Scientist: The target is a winged helix-turn-helix transcriptional regulator from Cetobacterium.

Target sequence: MIEVRYPFEMTFKIFKRKWSVLIIWELNQKKMRLSELGRILEGCNEKVLIETLDSLIEYDIVKKRCNNGYPKYVEYSLTTLGKMIVPILKEADDFGKKYIENLVSDL

Starting minibinder: MTKAERKARLEEARKNYIAGLWMLHRVLMRYGPDDPNDPDAGETPEKKQLVEDAEAAAMAAMDDRYEAWKEQ

The predicted pose of the binder on its target:
Amino acid sequence: MIEVRYPFEMTFKIFKRKWSVLIIWELNQKKMRLSELGRILEGCNEKVLIETLDSLIEYDIVKKRCNNGYPKYVEYSLTTLGKMIVPILKEADDFGKKYIENLVSDL
Amino acid sequence: MTKAERKARLEEARKNYIAGLWMLHRVLMRYGPDDPNDPDAGETPEKKQLVEDAEAAAMAAMDDRYEAWKEQ
């Protein structure tokens, strides 16, 4: 796979923000409502969650769908661009599993 | 450098970047402010330095990977 400079920069911006990686990881499983994300992301208060989602929407990583019918609801999901980032997150997750197994610290 | 050596360098740089990204994520989750938009988040100078160091390391790895990619 050939990677260009721009995708590298977007990935860094995502990892630079505390909750963005976890939000993308969970939305890759399925689309979710705000309350579902809030329950899964323990320690992420609602203000921070909304602000982080708004940032991801601004970057076109996440999309928000509002139902105008009955019953009314709001769901979040990954865009095509958001799904393209997931393989990098999976590689980082694989690295993290190996790191934890060795319990090596270099912080 | 040979073609094989350039490919190996790119692969190593890529692995280092992945490691840097994971380390940044871990440091942010452990030491980062709960609300990054709140100037009064209350983290210590030591925690702020740990986050800044992890950001710098990931950025350096990103730049190195970009340079290795350009050499292809």
């Amino acid at each position: 796979m050939i990677e260009v400079r721009y995708p590298f920069e977007m990935t860094f911006k995502i990892f630079k923000r505390k909750w963005s990686v976890l939000i993308i990881w969970e939305l890759n499983q399925k689309k979710m409502r705000l309350s579902e994300l809030g329950r899964i992301l323990e320690g992420c208060n609602e203000k921070v969650l909304i602000e982080t989602l708004d940032s991801l929407i601004e970057y076109d990583i996440v999309k928000k769908r509002c139902n105008n019918g009955y019953p009314k609801y709001v769901e979040y999901s990954l865009t095509t661009l958001g799904k393209m980032i997931v393989p990098i997150l999976k590689e980082a997750d694989d690295f993290g599993k190996k790191y934890i197994e060795n319990l090596v610290s270099d912080l | 450098m040979t073609k094989a050596e350039r490919k190996a360098r790119l692969e190593e740089a890529r692995k280092n970047y992945i490691a840097g990204l994971w380390m940044l994520h871990r440091v942010l989750m452990r030491y980062g402010p709960d609300d990054p938009n709140d100037p009064d988040a209350g983290e210590t100078p030591e925690k702020k330095q740990l986050v800044e160091d992890a950001e710098a390391a990931a950025m350096a790895a990103m730049d190195d990977r970009y340079e290795a990619w350009k050499e292809q």

The structures, and the effect of every mutation, are inferred from computer predictions rather than measured.

What happens with Leu28Phe and Glu55Val in the binder?

Colleague: They are predicted to weaken binding greatly. Leu28, in the binder's first helix, rests against the target's Lys16 and Lys18, and Glu55, in the second helix, also meets Lys16. The mutant has no reliable placement on the target. A bulkier ring and the loss of an acid beside lysine are both possible causes. The starting design stays.

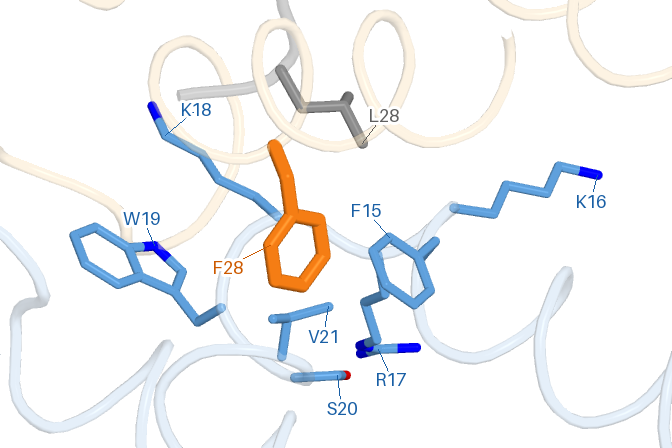
Leu28Phe overlaid on the earlier pose near target Lys16 and Lys18, with the old side chain gray, the new one orange and target residues blue. Throughout, dashed lines are the polar contacts of just the one model drawn; a bond that most other predictions lack is treated as absent in the text.

Scientist: How about Leu21Ala with Arg65Gln?

Colleague: Predicted binding is much weaker, so neither is kept. Leu21, in the first helix, lies against the target's Phe12 and Phe15, while alanine reaches only Phe15, and the binder's His25 loses Phe15 too. In the second helix, Gln65 just grazes target Phe8, where arginine made firm contact. Both mutations probably leave aromatic surface less well covered.

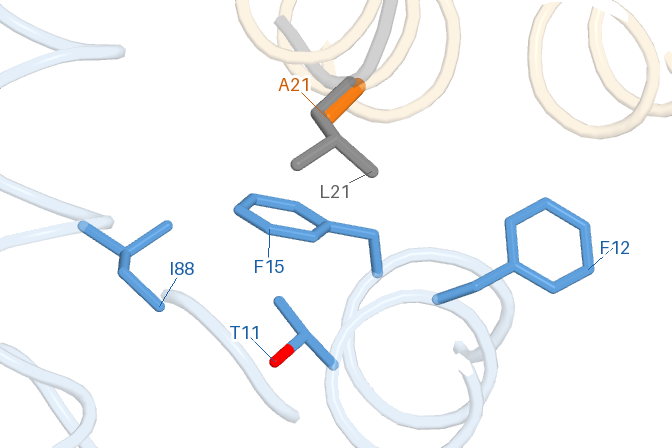
Leu21Ala beside target Thr11, Phe12, Phe15 and Ile88.

Scientist: And Leu28Val with Tyr66Trp?

Colleague: This pair is predicted to strengthen binding, and becomes the best design so far. The smaller Val28 keeps the target's Lys16 and Lys18 and adds Arg17, while the binder's Met29 takes over from Gly32 in making a backbone hydrogen bond to Lys18. In the second helix, Trp66 trades target Arg5 for Val4 and Phe8, a plausible match for its large ring. Some contact with target Phe12 is lost, and either mutation could account for the net gain.

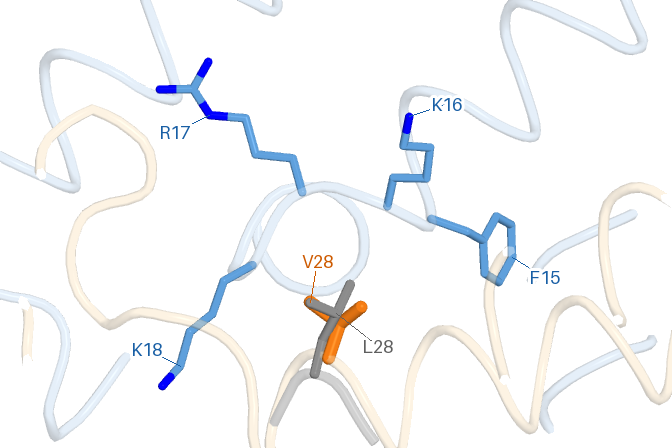
Leu28Val beside target Phe15, Lys16, Arg17 and Lys18.

Scientist: What do Tyr17Phe and Pro33Tyr do to that design?

Colleague: They are expected to weaken binding sharply, and are dropped. Here Tyr17, in the first helix, only brushes the target's Phe8 and Thr11, and Pro33, in the loop, brushes Lys18. The mutant's position is uncertain, and such light contacts hardly explain why. Tyr17 does hydrogen-bond to the Phe8 backbone in the starting design, so its hydroxyl may matter, as may proline's hold on the loop's shape.

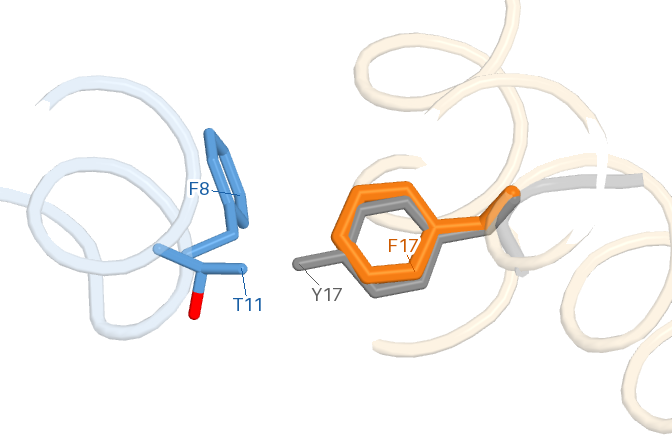
Tyr17Phe near target Phe8 and Thr11.

Scientist: What about Met59Arg and Arg65Tyr, both in the second helix?

Colleague: Predicted binding is essentially unchanged, so the best design so far stands. Arg59 keeps methionine's contact with the target's Phe12 and forms a salt bridge with Glu9, but also approaches the positive Arg5. Attraction and repulsion may cancel. Tyr65 sits against target Phe8, as arginine does.

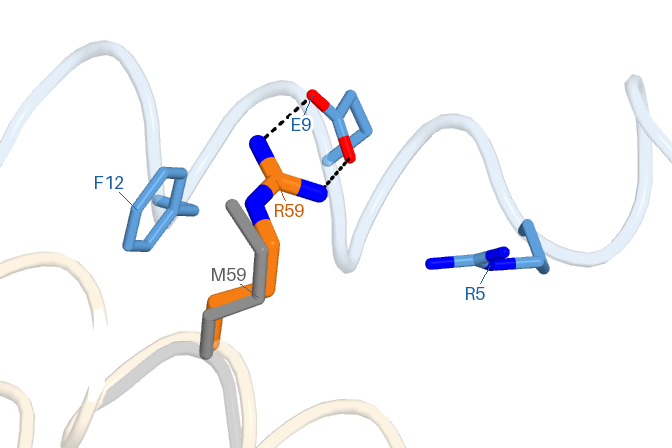
Met59Arg among target Arg5, Glu9 and Phe12.

Scientist: Suppose we combine the reversion Val28Leu with Met59Val?

Colleague: That is predicted to weaken binding, so Val28 and Met59 stay. Leucine holds the target's Lys16 but lets go of Arg17 and Lys18. The binder's Leu24 loses Lys16, and the backbone hydrogen bond to Lys18 shifts from Met29 back to Gly32. This suggests valine fits that stretch better, although Val59, still touching target Phe12, is a poorer helix former than methionine and could contribute.

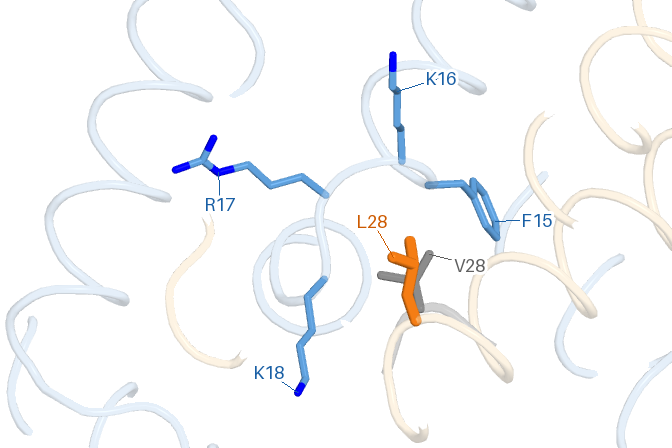
Val28Leu beside target Phe15, Lys16, Arg17 and Lys18.

Scientist: How do Asn37His and Met62Phe fare?

Colleague: The prediction is weaker binding, and both are set aside. In the loop, His37 preserves asparagine's hydrogen bond to the target's Glu51 and leans against that residue. In the second helix, Phe62 touches target Arg5 and Phe12 as well as methionine's partner, Phe8. The binder's Glu55 even gains a salt bridge to Lys16. These contacts don't explain the decline, and show that a fuller interface need not be a better one.

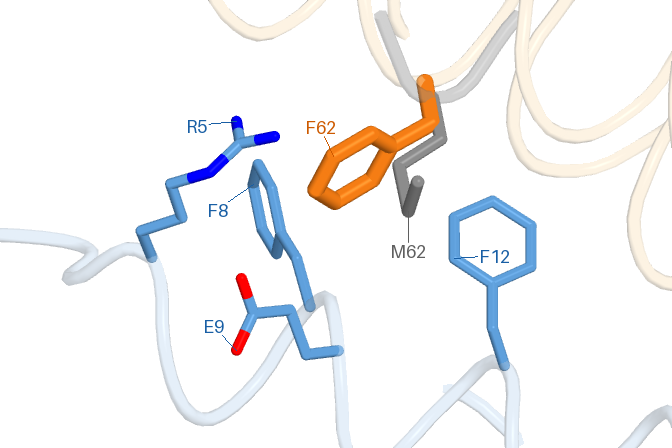
Met62Phe near target Arg5, Phe8, Glu9 and Phe12.

Scientist: What about Asp34Gln and Asn37Ile in the loop?

Colleague: A large loss of binding is predicted, so the loop stays as it is. Asp34 forms a salt bridge with the target's Lys18, and Asn37 hydrogen-bonds to Glu51. Glutamine has no charge, and isoleucine's side chain cannot hydrogen-bond. The mutant finds no dependable binding position, plausibly because it gives up these polar anchors.

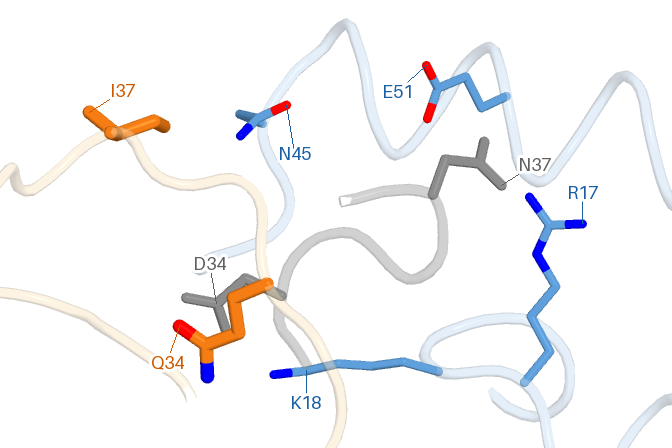
Asp34Gln and Asn37Ile near target Arg17, Lys18, Asn45 and Glu51.

Scientist: And Leu21Thr together with Gly32Tyr?

Colleague: They are predicted to weaken binding severely and are not carried forward. Leu21 nestles against the target's Thr11 and Phe15, while Gly32, in the loop, skims Lys18. The mutant's contacts are too uncertain to read. Threonine is shorter and more polar, so, as with alanine, this patch may be underfilled. Replacing the flexible glycine could also strain the loop.

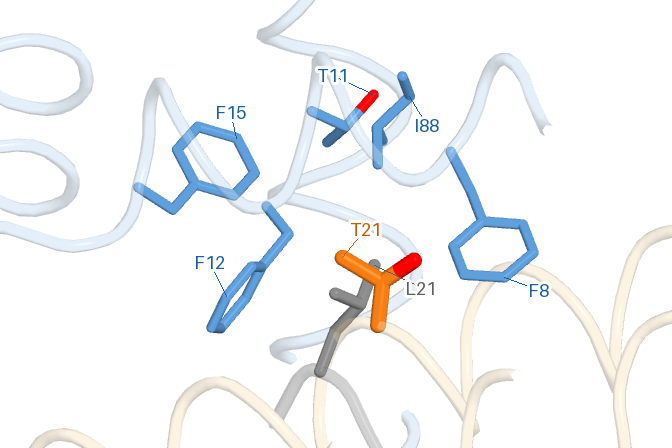
Leu21Thr near target Phe8, Thr11, Phe12, Phe15 and Ile88.

Scientist: What comes of Trp22Phe and His25Asn in the first helix?

Colleague: They leave predicted binding about where it is, and neither is adopted here. Phe22 meets the same target residues as tryptophan, Ala92, Phe95, Gly96 and Tyr99, so a smaller ring seems able to serve. Asn25 keeps histidine's contacts with target Phe15 and Val21, loses Leu22, and adds a hydrogen bond to the Phe15 backbone. Each mutation may be neutral, or they may offset one another.

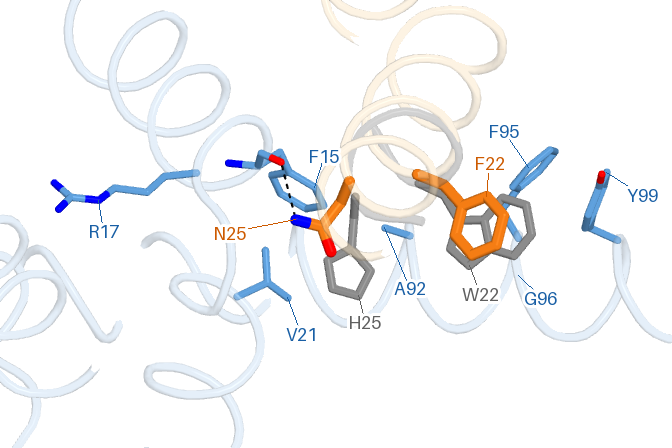
Trp22Phe and His25Asn with target Phe15, Val21, Ala92, Phe95, Gly96 and Tyr99.

Scientist: What about Arg26Gly with Glu55Lys?

Colleague: Binding is predicted to become far weaker, so both are discarded. Arg26 only skims the target's Ile100, and glycine makes no lasting contact, but it may destabilize the first helix. Lys55 still meets target Lys16, now putting a positive charge where glutamate offers a complementary one. The binder's Met29 also loses its backbone hydrogen bond to Lys18.

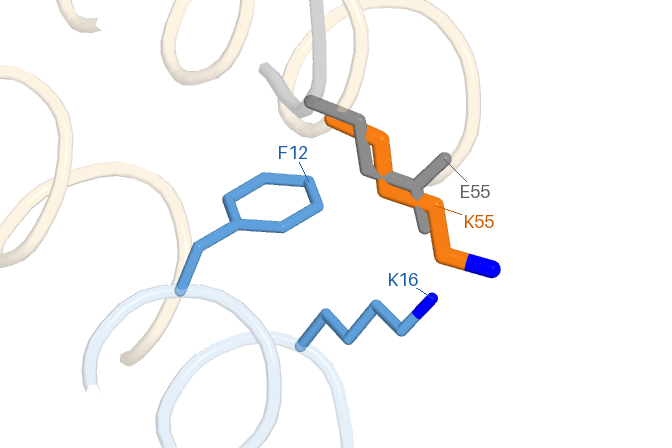
Glu55Lys beside target Phe12 and Lys16.

Scientist: And His25Asn paired with Arg65Leu?

Colleague: This mutant is predicted to strengthen binding, making it the best design so far. Asn25 again gives up the target's Leu22 and hydrogen-bonds to the Phe15 backbone. Leu65 keeps arginine's contact with target Phe8, offering that ring a wholly nonpolar partner. The binder's Tyr17 now settles against Phe8 and hydrogen-bonds to the backbones of Phe8 and Phe12. Since His25Asn comes with a different partner each time, the credit belongs to the pair.

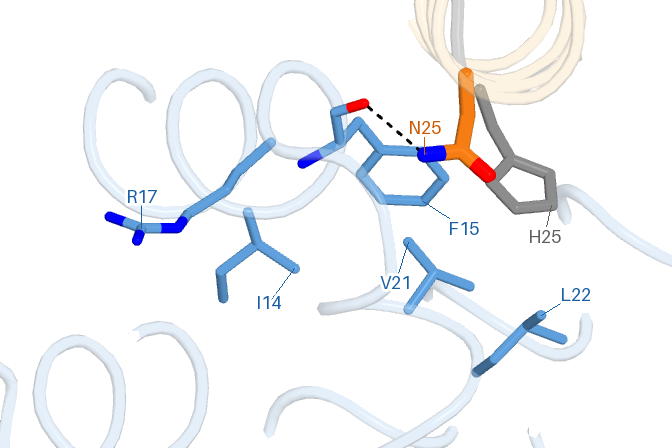
His25Asn among target Ile14, Phe15, Arg17, Val21 and Leu22.

Scientist: How does that design respond to Gly32Trp and Asp63Ile?

Colleague: Its predicted binding weakens, so it keeps Gly32 and Asp63. Trp32 makes a backbone hydrogen bond to the target's Lys18, which glycine merely grazes, and the binder's Asp34 gains one to Trp19. However, Pro36 loses target Arg17 and Asn37 loses its hydrogen bond to Glu51. In the second helix, Ile63 gives up aspartate's faint contact with target Tyr6. The loop's rearrangement may cost more than it returns.

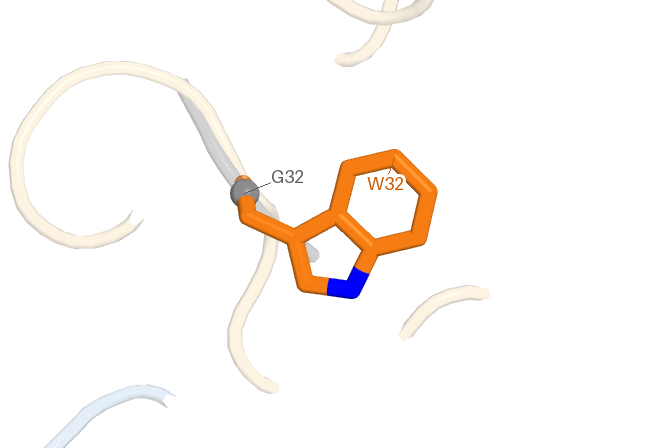
Gly32Trp, with no target residue close enough to be drawn.

Scientist: What about Arg26Gln and Pro33Val?

Colleague: No real change in binding is predicted, and the best design so far stays. Arg26 lightly touches the target's Tyr99 and Ile100, Pro33 does the same at Lys18, and neither replacement makes steady contact. The loop again loses its links from Pro36 to Arg17 and Asn37 to Glu51, while Gly32 and Asp34 gain hydrogen bonds to target Lys18 and Trp19. So those losses alone probably don't explain the previous mutant, and proline itself seems dispensable at 33.

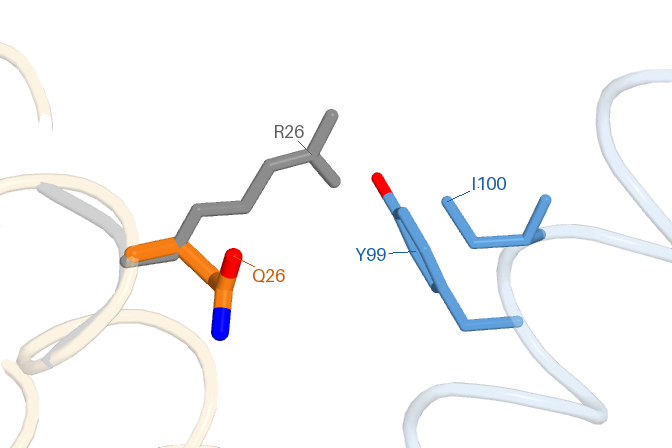
Arg26Gln near target Tyr99 and Ile100.

Scientist: What happens with Tyr17Pro and Leu24Pro?

Colleague: They are predicted to weaken binding drastically and are rejected. Tyr17 hydrogen-bonds to the target's backbone at Phe8 and Phe12, and Leu24 lies against Phe12 and Lys16. The mutant has no trustworthy placement. Proline lacks the backbone hydrogen a helix needs, so these mutations probably distort the first helix as well as removing useful side chains.

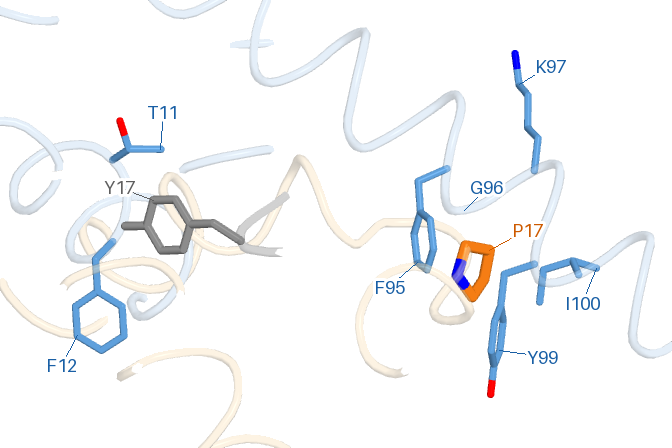
Tyr17Pro overlaid on the earlier pose, with target residues including Thr11, Phe12, Phe95 and Tyr99.

Scientist: And Tyr17His with Ala58Gln?

Colleague: Here the prediction is much weaker binding, and neither is retained. How this mutant sits is unclear. Histidine may be too short to reproduce tyrosine's hydrogen bonds to the target backbone. Ala58, in the second helix, sits against target Phe12, where a longer, polar glutamine may not fit.

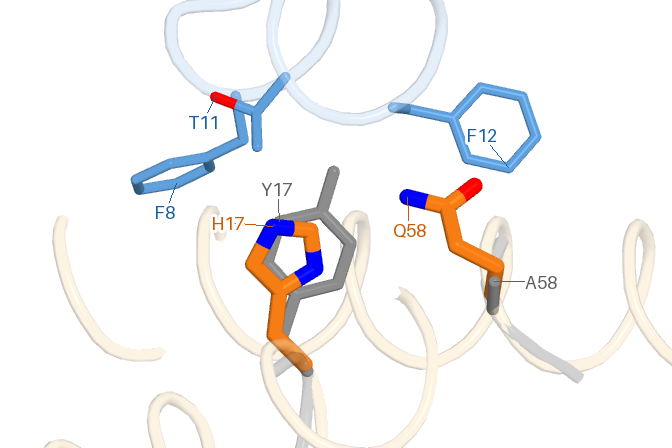
Tyr17His and Ala58Gln overlaid on the earlier pose near target Phe8, Thr11 and Phe12.

Scientist: Which design comes out best overall?

Colleague: The one carrying His25Asn, Leu28Val, Arg65Leu and Tyr66Trp. It is predicted to bind far more strongly than the starting design, with a confidently modelled interface.

Final sequence: MTKAERKARLEEARKNYIAGLWMLNRVVMRYGPDDPNDPDAGETPEKKQLVEDAEAAAMAAMDDLWEAWKEQ

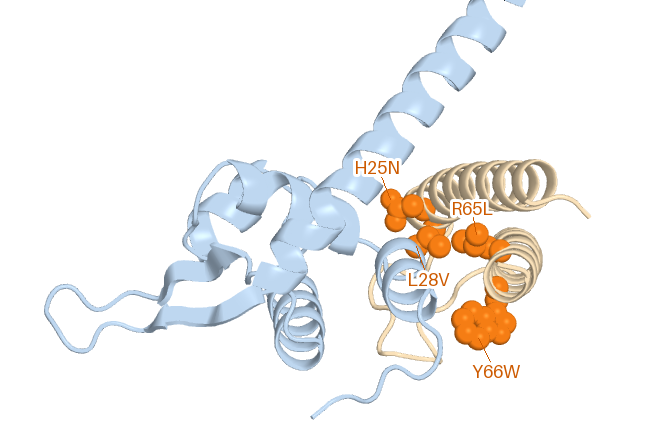
The final complex, with the target pale blue, the binder pale orange and side chains that differ from the start as orange spheres.

Scientist: So what does this target want from a binder?

Colleague: The predictions favor nonpolar cover for the target's Phe8, Phe12 and Phe15, supplied by the binder's Leu21, Leu24, Ala58, Met59, Met62, Leu65, Trp66 and Trp69. Binder Ile18, Ala19 and an aromatic ring at 22 cover the target helix running from Glu91 to Tyr99, with Arg14 pairing with Glu91. Tyr17 and Asn25 add hydrogen bonds to the target's backbone.

Along the target's Lys16 to Lys18, the predictions favor a compact valine at binder position 28 and acids at 34 and 55. The loop's Asp35 pairs with target Lys47, and Asn37 hydrogen-bonds to Arg17 and Glu51.

They disfavor mutants that replace Tyr17, shrink Leu21, remove the acid at 34 or 55, put large rings at 28, 32 or 62, or introduce proline or glycine into the first helix. Because the mutations come in pairs, these preferences for individual positions remain inferences.